Reading side-chain substitutions in a minibinder against a DUF86 protein

Target, a DUF86 domain-containing protein from Pseudomonadota: MDIPPQPEGFSELCERVGLAMMLGQKVQYALAGYFATHSRVRKQVNLEDAKAQMEKHLSKAMGHVIGAIEESDSLPEVVWEKVKAFQDERNWLVHDFDEEATPFLSRGERIPEYLARMEEIARSAVELMELLDAEGSKLVPGVVT

Starting binder, 91 residues: SIDILIKVLFYSIIFELRFFIVVLEEALEEKKKKGKSSKLAKKIAKKIQKRAKKFLKIYEASKGANISKRLFDRLERALKKVLSLVEEVLN

The predicted pose of the binder on its target:
Amino acid sequence: MDIPPQPEGFSELCERVGLAMMLGQKVQYALAGYFATHSRVRKQVNLEDAKAQMEKHLSKAMGHVIGAIEESDSLPEVVWEKVKAFQDERNWLVHDFDEEATPFLSRGERIPEYLARMEEIARSAVELMELLDAEGSKLVPGVVT
Amino acid sequence: SIDILIKVLFYSIIFELRFFIVVLEEALEEKKKKGKSSKLAKKIAKKIQKRAKKFLKIYEASKGANISKRLFDRLERALKKVLSLVEEVLN
Repeated sequence: MDIPPQPEGFSELCERVGLAMMLGQKVQYALAGYFATHSRVRKQVNLEDAKAQMEKHLSKAMGHVIGAIEESDSLPEVVWEKVKAFQDERNWLVHDFDEEATPFLSRGERIPEYLARMEEIARSAVELMELLDAEGSKLVPGVVT
Repeated sequence: SIDILIKVLFYSIIFELRFFIVVLEEALEEKKKKGKSSKLAKKIAKKIQKRAKKFLKIYEASKGANISKRLFDRLERALKKVLSLVEEVLN
């Protein structure tokens, strides 16, 4: 099997893209979980509503929770701004990176730039998970101390 | 890299367990007022139990991973709390 020549650093970039994509997915699940918890704590509830919310969460049929979080004012402004910024970068990674990068990568160009951007996506995902954990601990205090 | 993924996985599980605790405590409040758990409350608790047992398997499979003792202990405590609340709702 002939493996075509690859530019220097391309394999490392593919590895970092994979990491950034997996971390992005986990941040989305955390946002969905945070919103579900926040809406339960703040609402007068009946168990039918709780069942419906649980079914949506357990089935992973979470839609776009970003709009719901914004409407509910459920996060501190500084955390919310970081969520929005992260979502923009994740959208670029998922929808734009391949078509944007392929011509440059075919010429061995921009690999350090794309590596740096993937590293920043990964760093911001970890930071955001820690910020969301702190906010979640405020909602349900004492459970995981 | 894998250390980051498993850390973030544990955080995501903790978020789900927080939600389960809030729901289960609501079910127990209802039980205390009415003297027994409703059919709906028991159905909810059984679904939570199934998912929490899946998370327990992930917790057990993660022993030996490069994760802080504090995060491991947080996950264990949250799992024990959820399963204890499930038993209270079901019994």

The site was a mostly helical face of the target, running from L19 to L58 and from V126 into a loop ending at T145. It mixed hydrophobic side chains with charged ones such as K26, K51, E130 and D133. The binder laid helix 1 along this face, with helices 2 and 3 adding contacts. All structures were models, and every verdict on binding came from a computed assessment of the interface, with nothing measured. Each design was compared with the baseline, the best design up to that point. Substitutions always refer to the binder.

1. L40V shortened a helix 2 leucine that rested on target L47 and E48. Predicted binding was essentially unchanged, and the starting design remained the baseline. Valine reached only E48, suggesting that the contact with L47 mattered little.

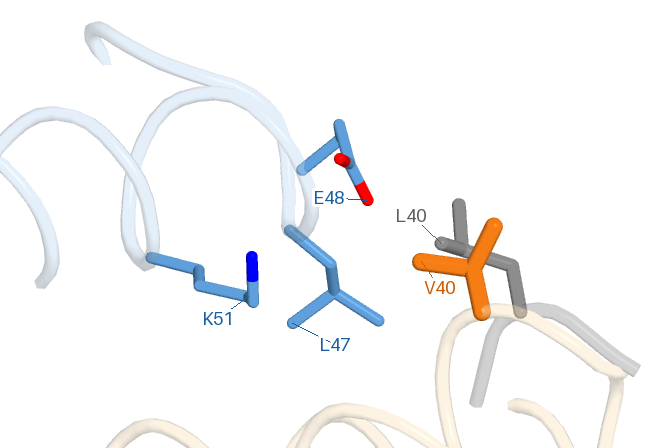
L40V beside target L47, E48 and K51, with the old side chain gray, the new one orange and target residues blue, as in all close-ups. Here and below, any dashes link polar atoms that lie close in one sampled model; only those that persist from model to model count as bonds in the text.

2. L40Y replaced the same leucine with a large aromatic residue. This design performed on a par with the baseline in silico and was not kept. Tyrosine also touched only target E48, so the position appeared indifferent to size.

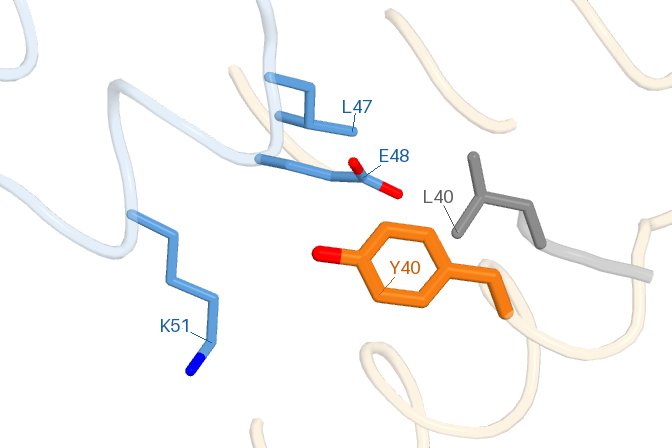
L40Y with target L47, E48 and K51.

3. V22L and A27L enlarged two helix 1 residues: the valine lay against target R40, V41 and V140, and the alanine against target L47. The pair was expected to reduce affinity and was dropped. The leucines kept those partners except V140, while binder R18 lost a hydrogen bond to the backbone of target D133. Extra bulk may have shifted the helix, though neither substitution was tested alone.

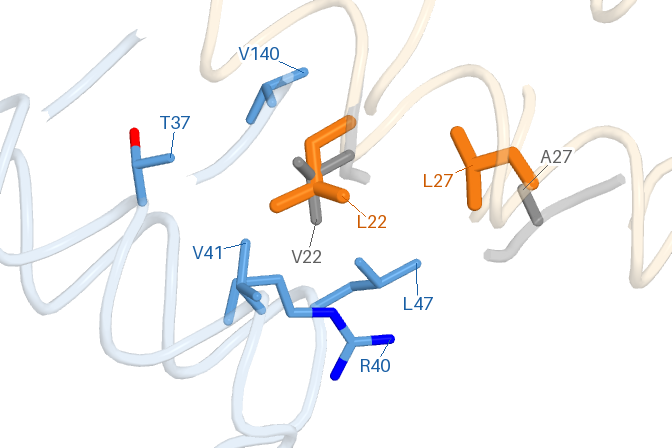
V22L and A27L with target R40, V41, L47 and V140.

4. Y11H altered a helix 1 tyrosine spanning target M129, E130 and D133, while A41Y enlarged a helix 2 alanine that grazed target L47. The design underperformed in silico. The new tyrosine packed against L47, but histidine retained only D133. Reduced coverage at position 11 was a plausible cause, although A41Y could have contributed.

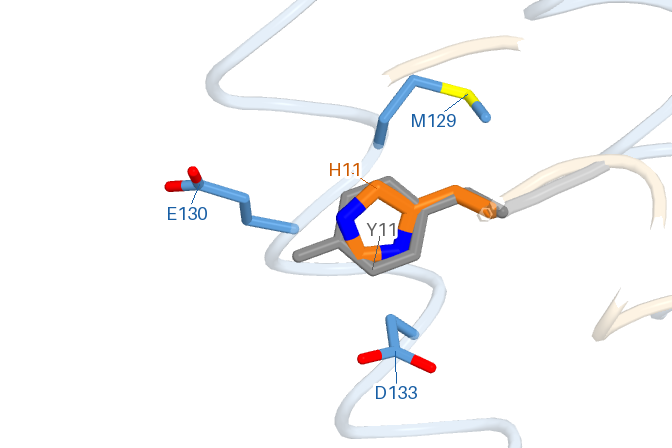
Y11H with target M129, E130 and D133.

5. R77H and A78V lay in helix 3, where the arginine hydrogen-bonded to the backbone of target T145 and the alanine touched target V144. Expected affinity hardly moved, and the baseline stood. Histidine settled against target V143 and valine found no stable partner, so the original loop contacts seemed replaceable.

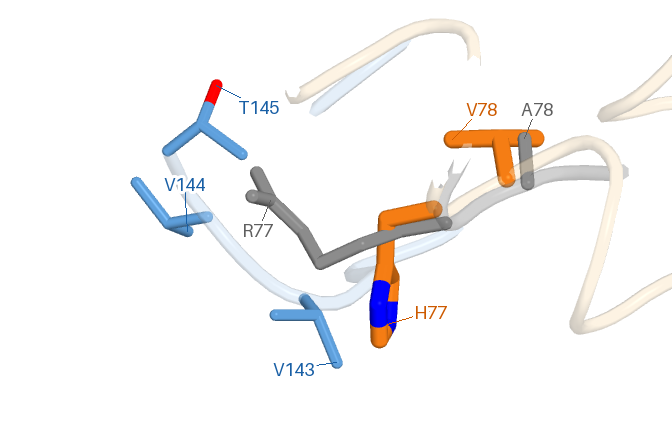
R77H and A78V with target V143, V144 and T145.

6. L9E put an acid in place of a helix 1 leucine that leaned on target K26. It was predicted to boost binding and became the baseline. Glutamate preserved the packing and added a salt bridge to K26. Lysine offers a hydrocarbon stem and a positive tip, and glutamate probably gained by engaging both.

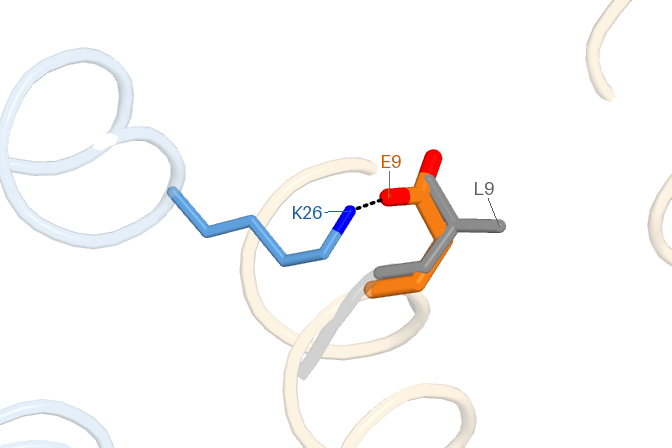
L9E with target K26.

7. L5K changed a helix 1 leucine touching target L19, M22 and L23. With it came R74W, removing a helix 3 arginine that paired with target D133 and both hydrogen-bonded to and packed against target V144. Together they were predicted to diminish binding and were discarded. Lysine kept only M22, and tryptophan lay on target V143 and V144 without the polar bonds. Either loss could have been responsible.

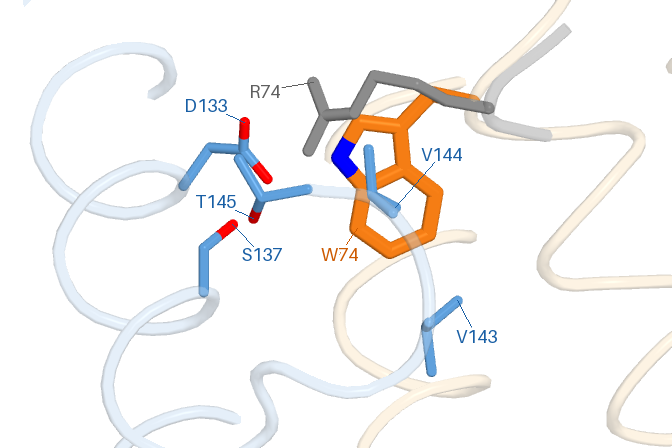
R74W with target D133, V143 and V144.

8. Y11K removed the ring covering target M129, E130 and D133. R18F replaced a helix 1 arginine that formed a salt bridge with target D133, hydrogen-bonded to target S137 and the backbones of D133 and G136, and touched target V140 and V144. This design underperformed by a wide margin in silico. Lysine paired with both E130 and D133 but left M129, while phenylalanine made only packing contacts. The new salt bridges apparently could not offset losing both the ring and the arginine's network.

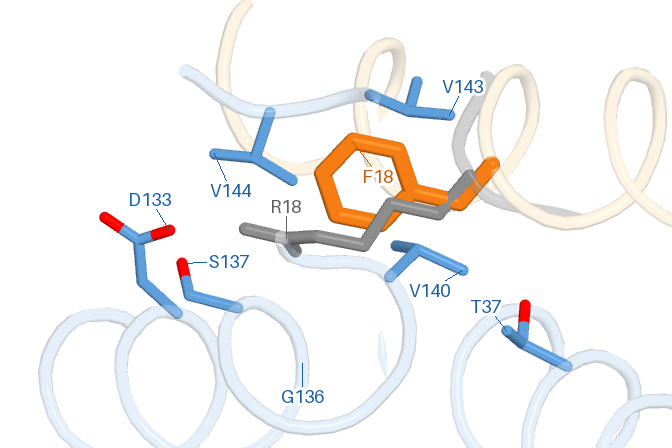
R18F with target D133, G136, S137, V140 and V144.

9. Y11F took just the hydroxyl off the tyrosine lying across target M129, E130 and D133. No real change in binding was predicted, and tyrosine stayed. Phenylalanine kept all three contacts, implying that the hydroxyl was dispensable as long as the ring remained.

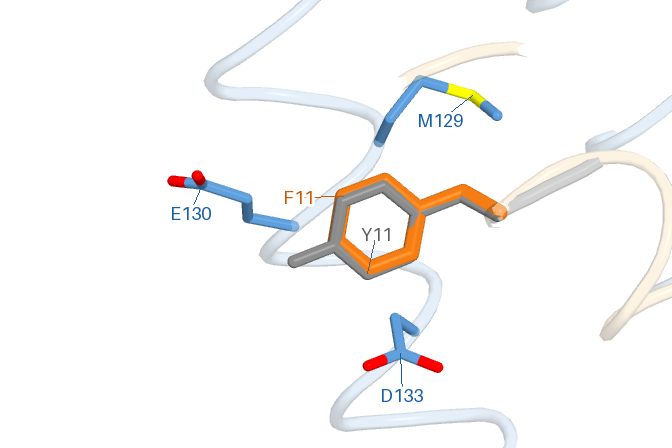
Y11F with target M129, E130 and D133.

10. Y11E made that same tyrosine acidic, and E30K reversed the charge of a helix 1 residue at the fringe of target L47. The combination was expected to reduce affinity sharply. Lysine remained peripheral, and glutamate only brushed target M129. Lost packing and repulsion from target E130 and D133 were likely causes, though Y11E was not isolated.

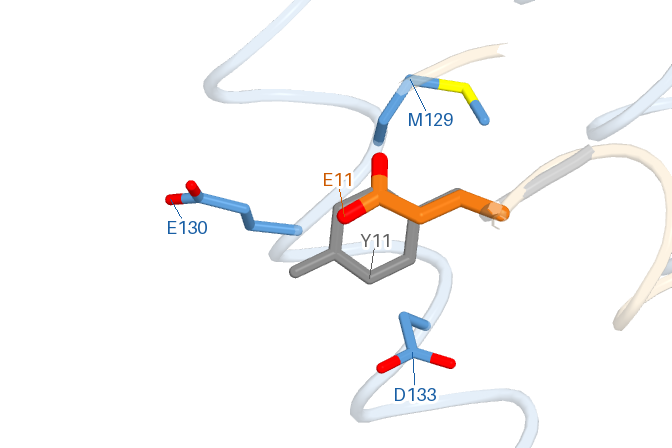
Y11E with target M129, E130 and D133.

11. I4T and F15Q made two helix 1 positions polar. The isoleucine had touched target L23, and the phenylalanine target A30, Y34, L132 and D133. The design outperformed the baseline in silico, and both substitutions were carried forward. Threonine still met L23, while glutamine packed on A30 and hydrogen-bonded to the backbone of L132. Satisfying a backbone group may have been worth more than the ring's bulk, but the gain belonged to the pair.

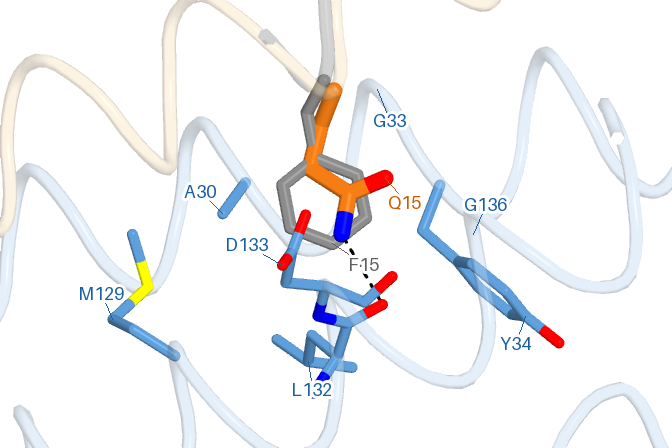
F15Q with target A30, Y34, L132 and D133.

12. V8S changed a helix 1 valine contacting target L23, K26, V126 and M129, and I48Y a helix 2 isoleucine contacting target M54. The two were expected to enhance affinity and entered the baseline. Serine kept only K26 and M129, and tyrosine just skimmed target K51, so their own contacts did not explain the gain. The helices may have reseated, since binder S12 now reached target Y29 and binder F19 reached target A50 and K51.

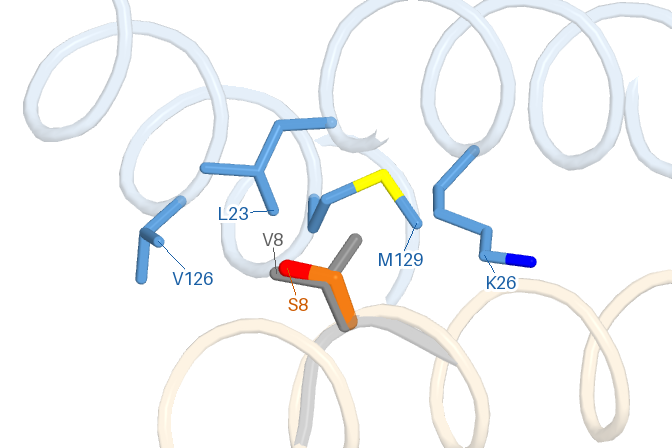
V8S with target L23, K26, V126 and M129.

13. L5E replaced a leucine now resting on target M22 and K26, and R18L replaced the arginine bonded to target D133, G136 and S137. Predicted binding fell steeply, and neither was kept. Glutamate touched only M22, forming no salt bridge with K26. Leucine packed on target G136 and V140 but could make none of the arginine's polar bonds. Both losses may have counted.

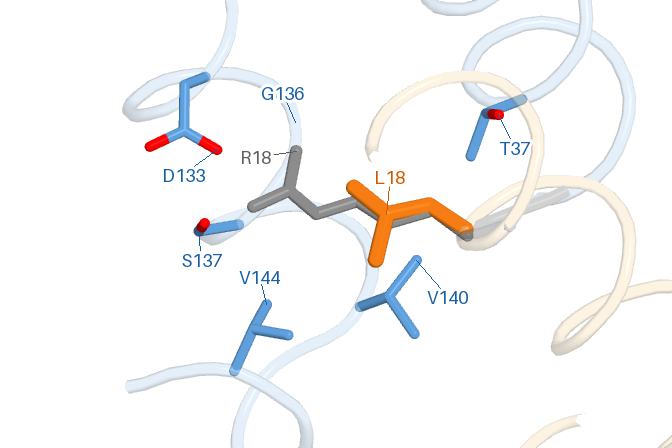
R18L with target D133, G136, S137 and V140.

14. I44E charged a helix 2 residue that lay against target K51, and R77K swapped an arginine now only loosely near target V143 and T145. The design was level with the baseline in silico and was set aside. Lysine stayed marginal. Glutamate formed a salt bridge with K51 but also sat near target E48, so attraction and repulsion may have cancelled.

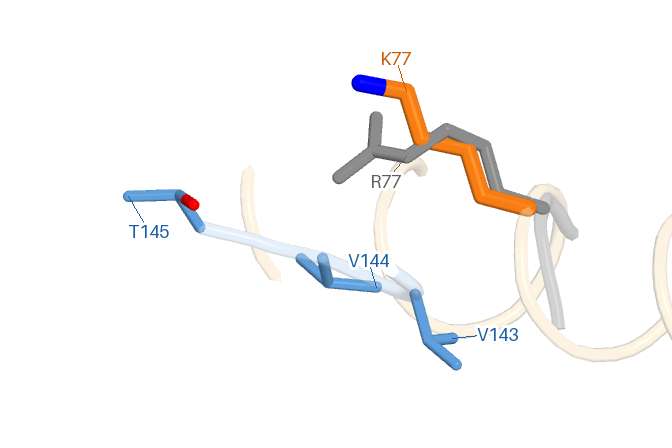
R77K with target V143, V144 and T145.

15. E9D shortened the acid paired with target K26. F19M replaced a helix 1 ring packed among target A36, T37, A50, K51 and M54. The design was predicted to diminish binding greatly. Aspartate kept the salt bridge, whereas methionine held A36 and T37 but lost the other three. That pointed toward the missing ring, without ruling out a cost from the shorter acid.

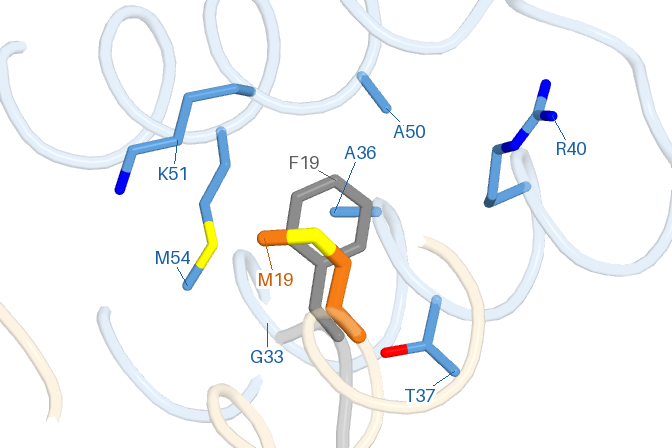
F19M with target A36, T37, A50, K51 and M54.

16. L5A trimmed the leucine on target M22 and K26, and F19L put a smaller side chain in the same five-residue cradle. This pair underperformed in silico. Alanine made only glancing contacts, and leucine packed on just target A36 and M54, although a backbone hydrogen bond to target T37 survived. Thinner packing at either position could have accounted for the decline.

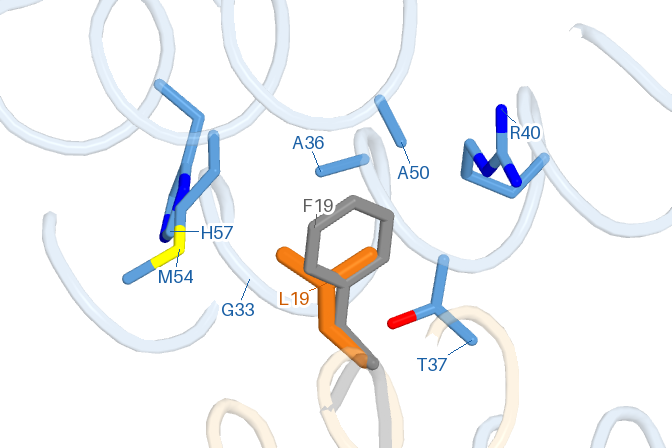
F19L with target A36, T37, A50 and M54.

17. Y11K, at the tyrosine over target M129, E130 and D133, was combined with K81I, at a helix 3 lysine touching target V143. A large drop in affinity was expected, and the baseline was retained. Isoleucine had no lasting contact. The new lysine touched M129 and paired with E130, but binder K7 lost its own salt bridge to E130. Although K81I may have contributed, charge again seemed a poor replacement for the ring.

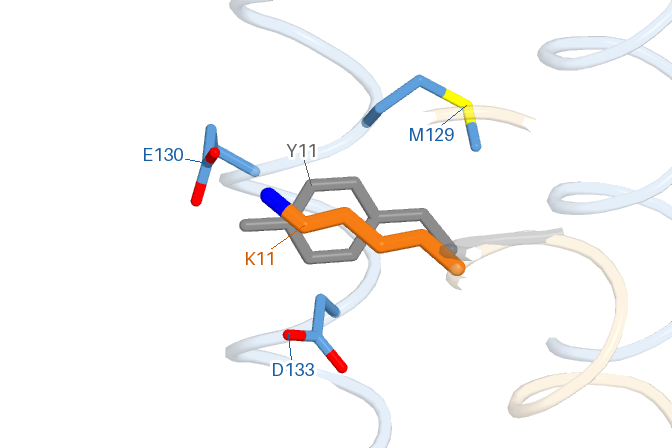
Y11K with target M129, E130 and D133.

18. R18L was made alone, removing the arginine's bonds to target D133, G136 and S137. It was predicted to diminish binding and was not adopted. Leucine packed on target G136, V140 and V143, which apparently could not compensate for the polar network. The decline was milder than in design 13, suggesting that L5E had added a cost there.

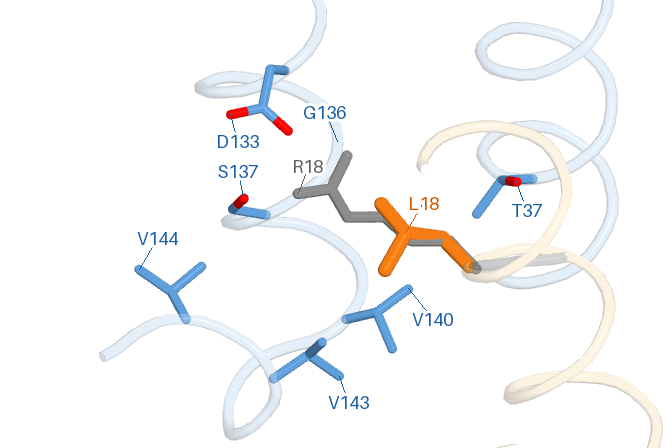
R18L with target D133, G136, S137, V140 and V143.

19. S12A removed the hydroxyl from a helix 1 serine touching target Y29 and A30. Expected affinity stayed about the same, and serine was retained. Alanine kept only A30, so neither the hydroxyl nor the Y29 contact appeared essential.

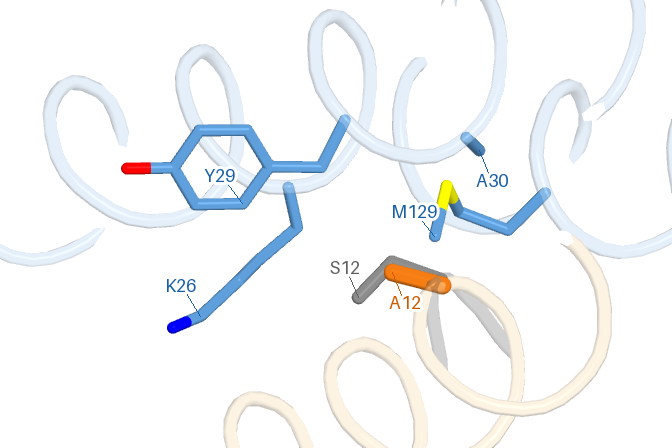
S12A with target K26, Y29, A30 and M129.

The best design overall was design 12, which carried I4T, V8S, L9E, F15Q and I48Y. It far outperformed the starting binder in silico, and its interface was modelled with confidence.

Final binder: SIDTLIKSEFYSIIQELRFFIVVLEEALEEKKKKGKSSKLAKKIAKKYQKRAKKFLKIYEASKGANISKRLFDRLERALKKVLSLVEEVLN

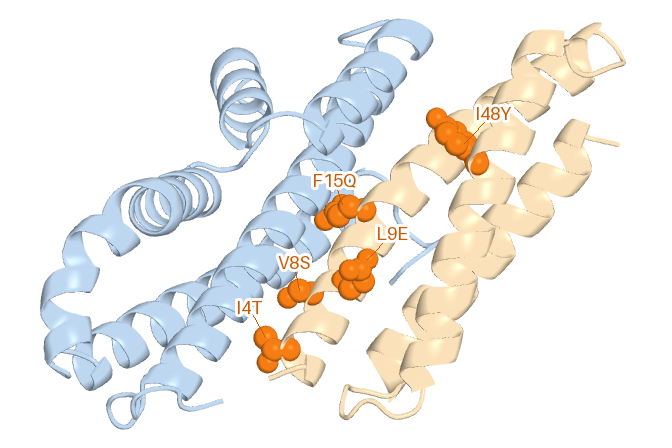
The final complex, with the target pale blue, the binder pale orange and side chains that differ from the start as orange spheres.

The predictions favored an interface carried by binder helix 1. The clearest preferences, each from a single substitution, were glutamate at position 9 for target K26 and arginine at 18 for target D133, G136 and S137. Position 11 appeared to need a tyrosine or phenylalanine ring over target M129, E130 and D133. On evidence from paired substitutions, the models also favored phenylalanine at 19 between target A36 and M54, leucine at 5 against target M22, and arginine at 74 for target D133 and the nearby loop. Glutamine at 15, bonded to the target L132 backbone, was favored together with threonine at 4, and serine at 8 together with tyrosine at 48. Binder positions 12, 40, 44, 77 and 78 tolerated the changes tried.

The predictions argued against charge or histidine at binder position 11, hydrophobic replacements at 18, nonaromatic residues at 19, and enlarging 22 and 27 together. New salt bridges looked useful only where existing packing survived and no like charge lay close by.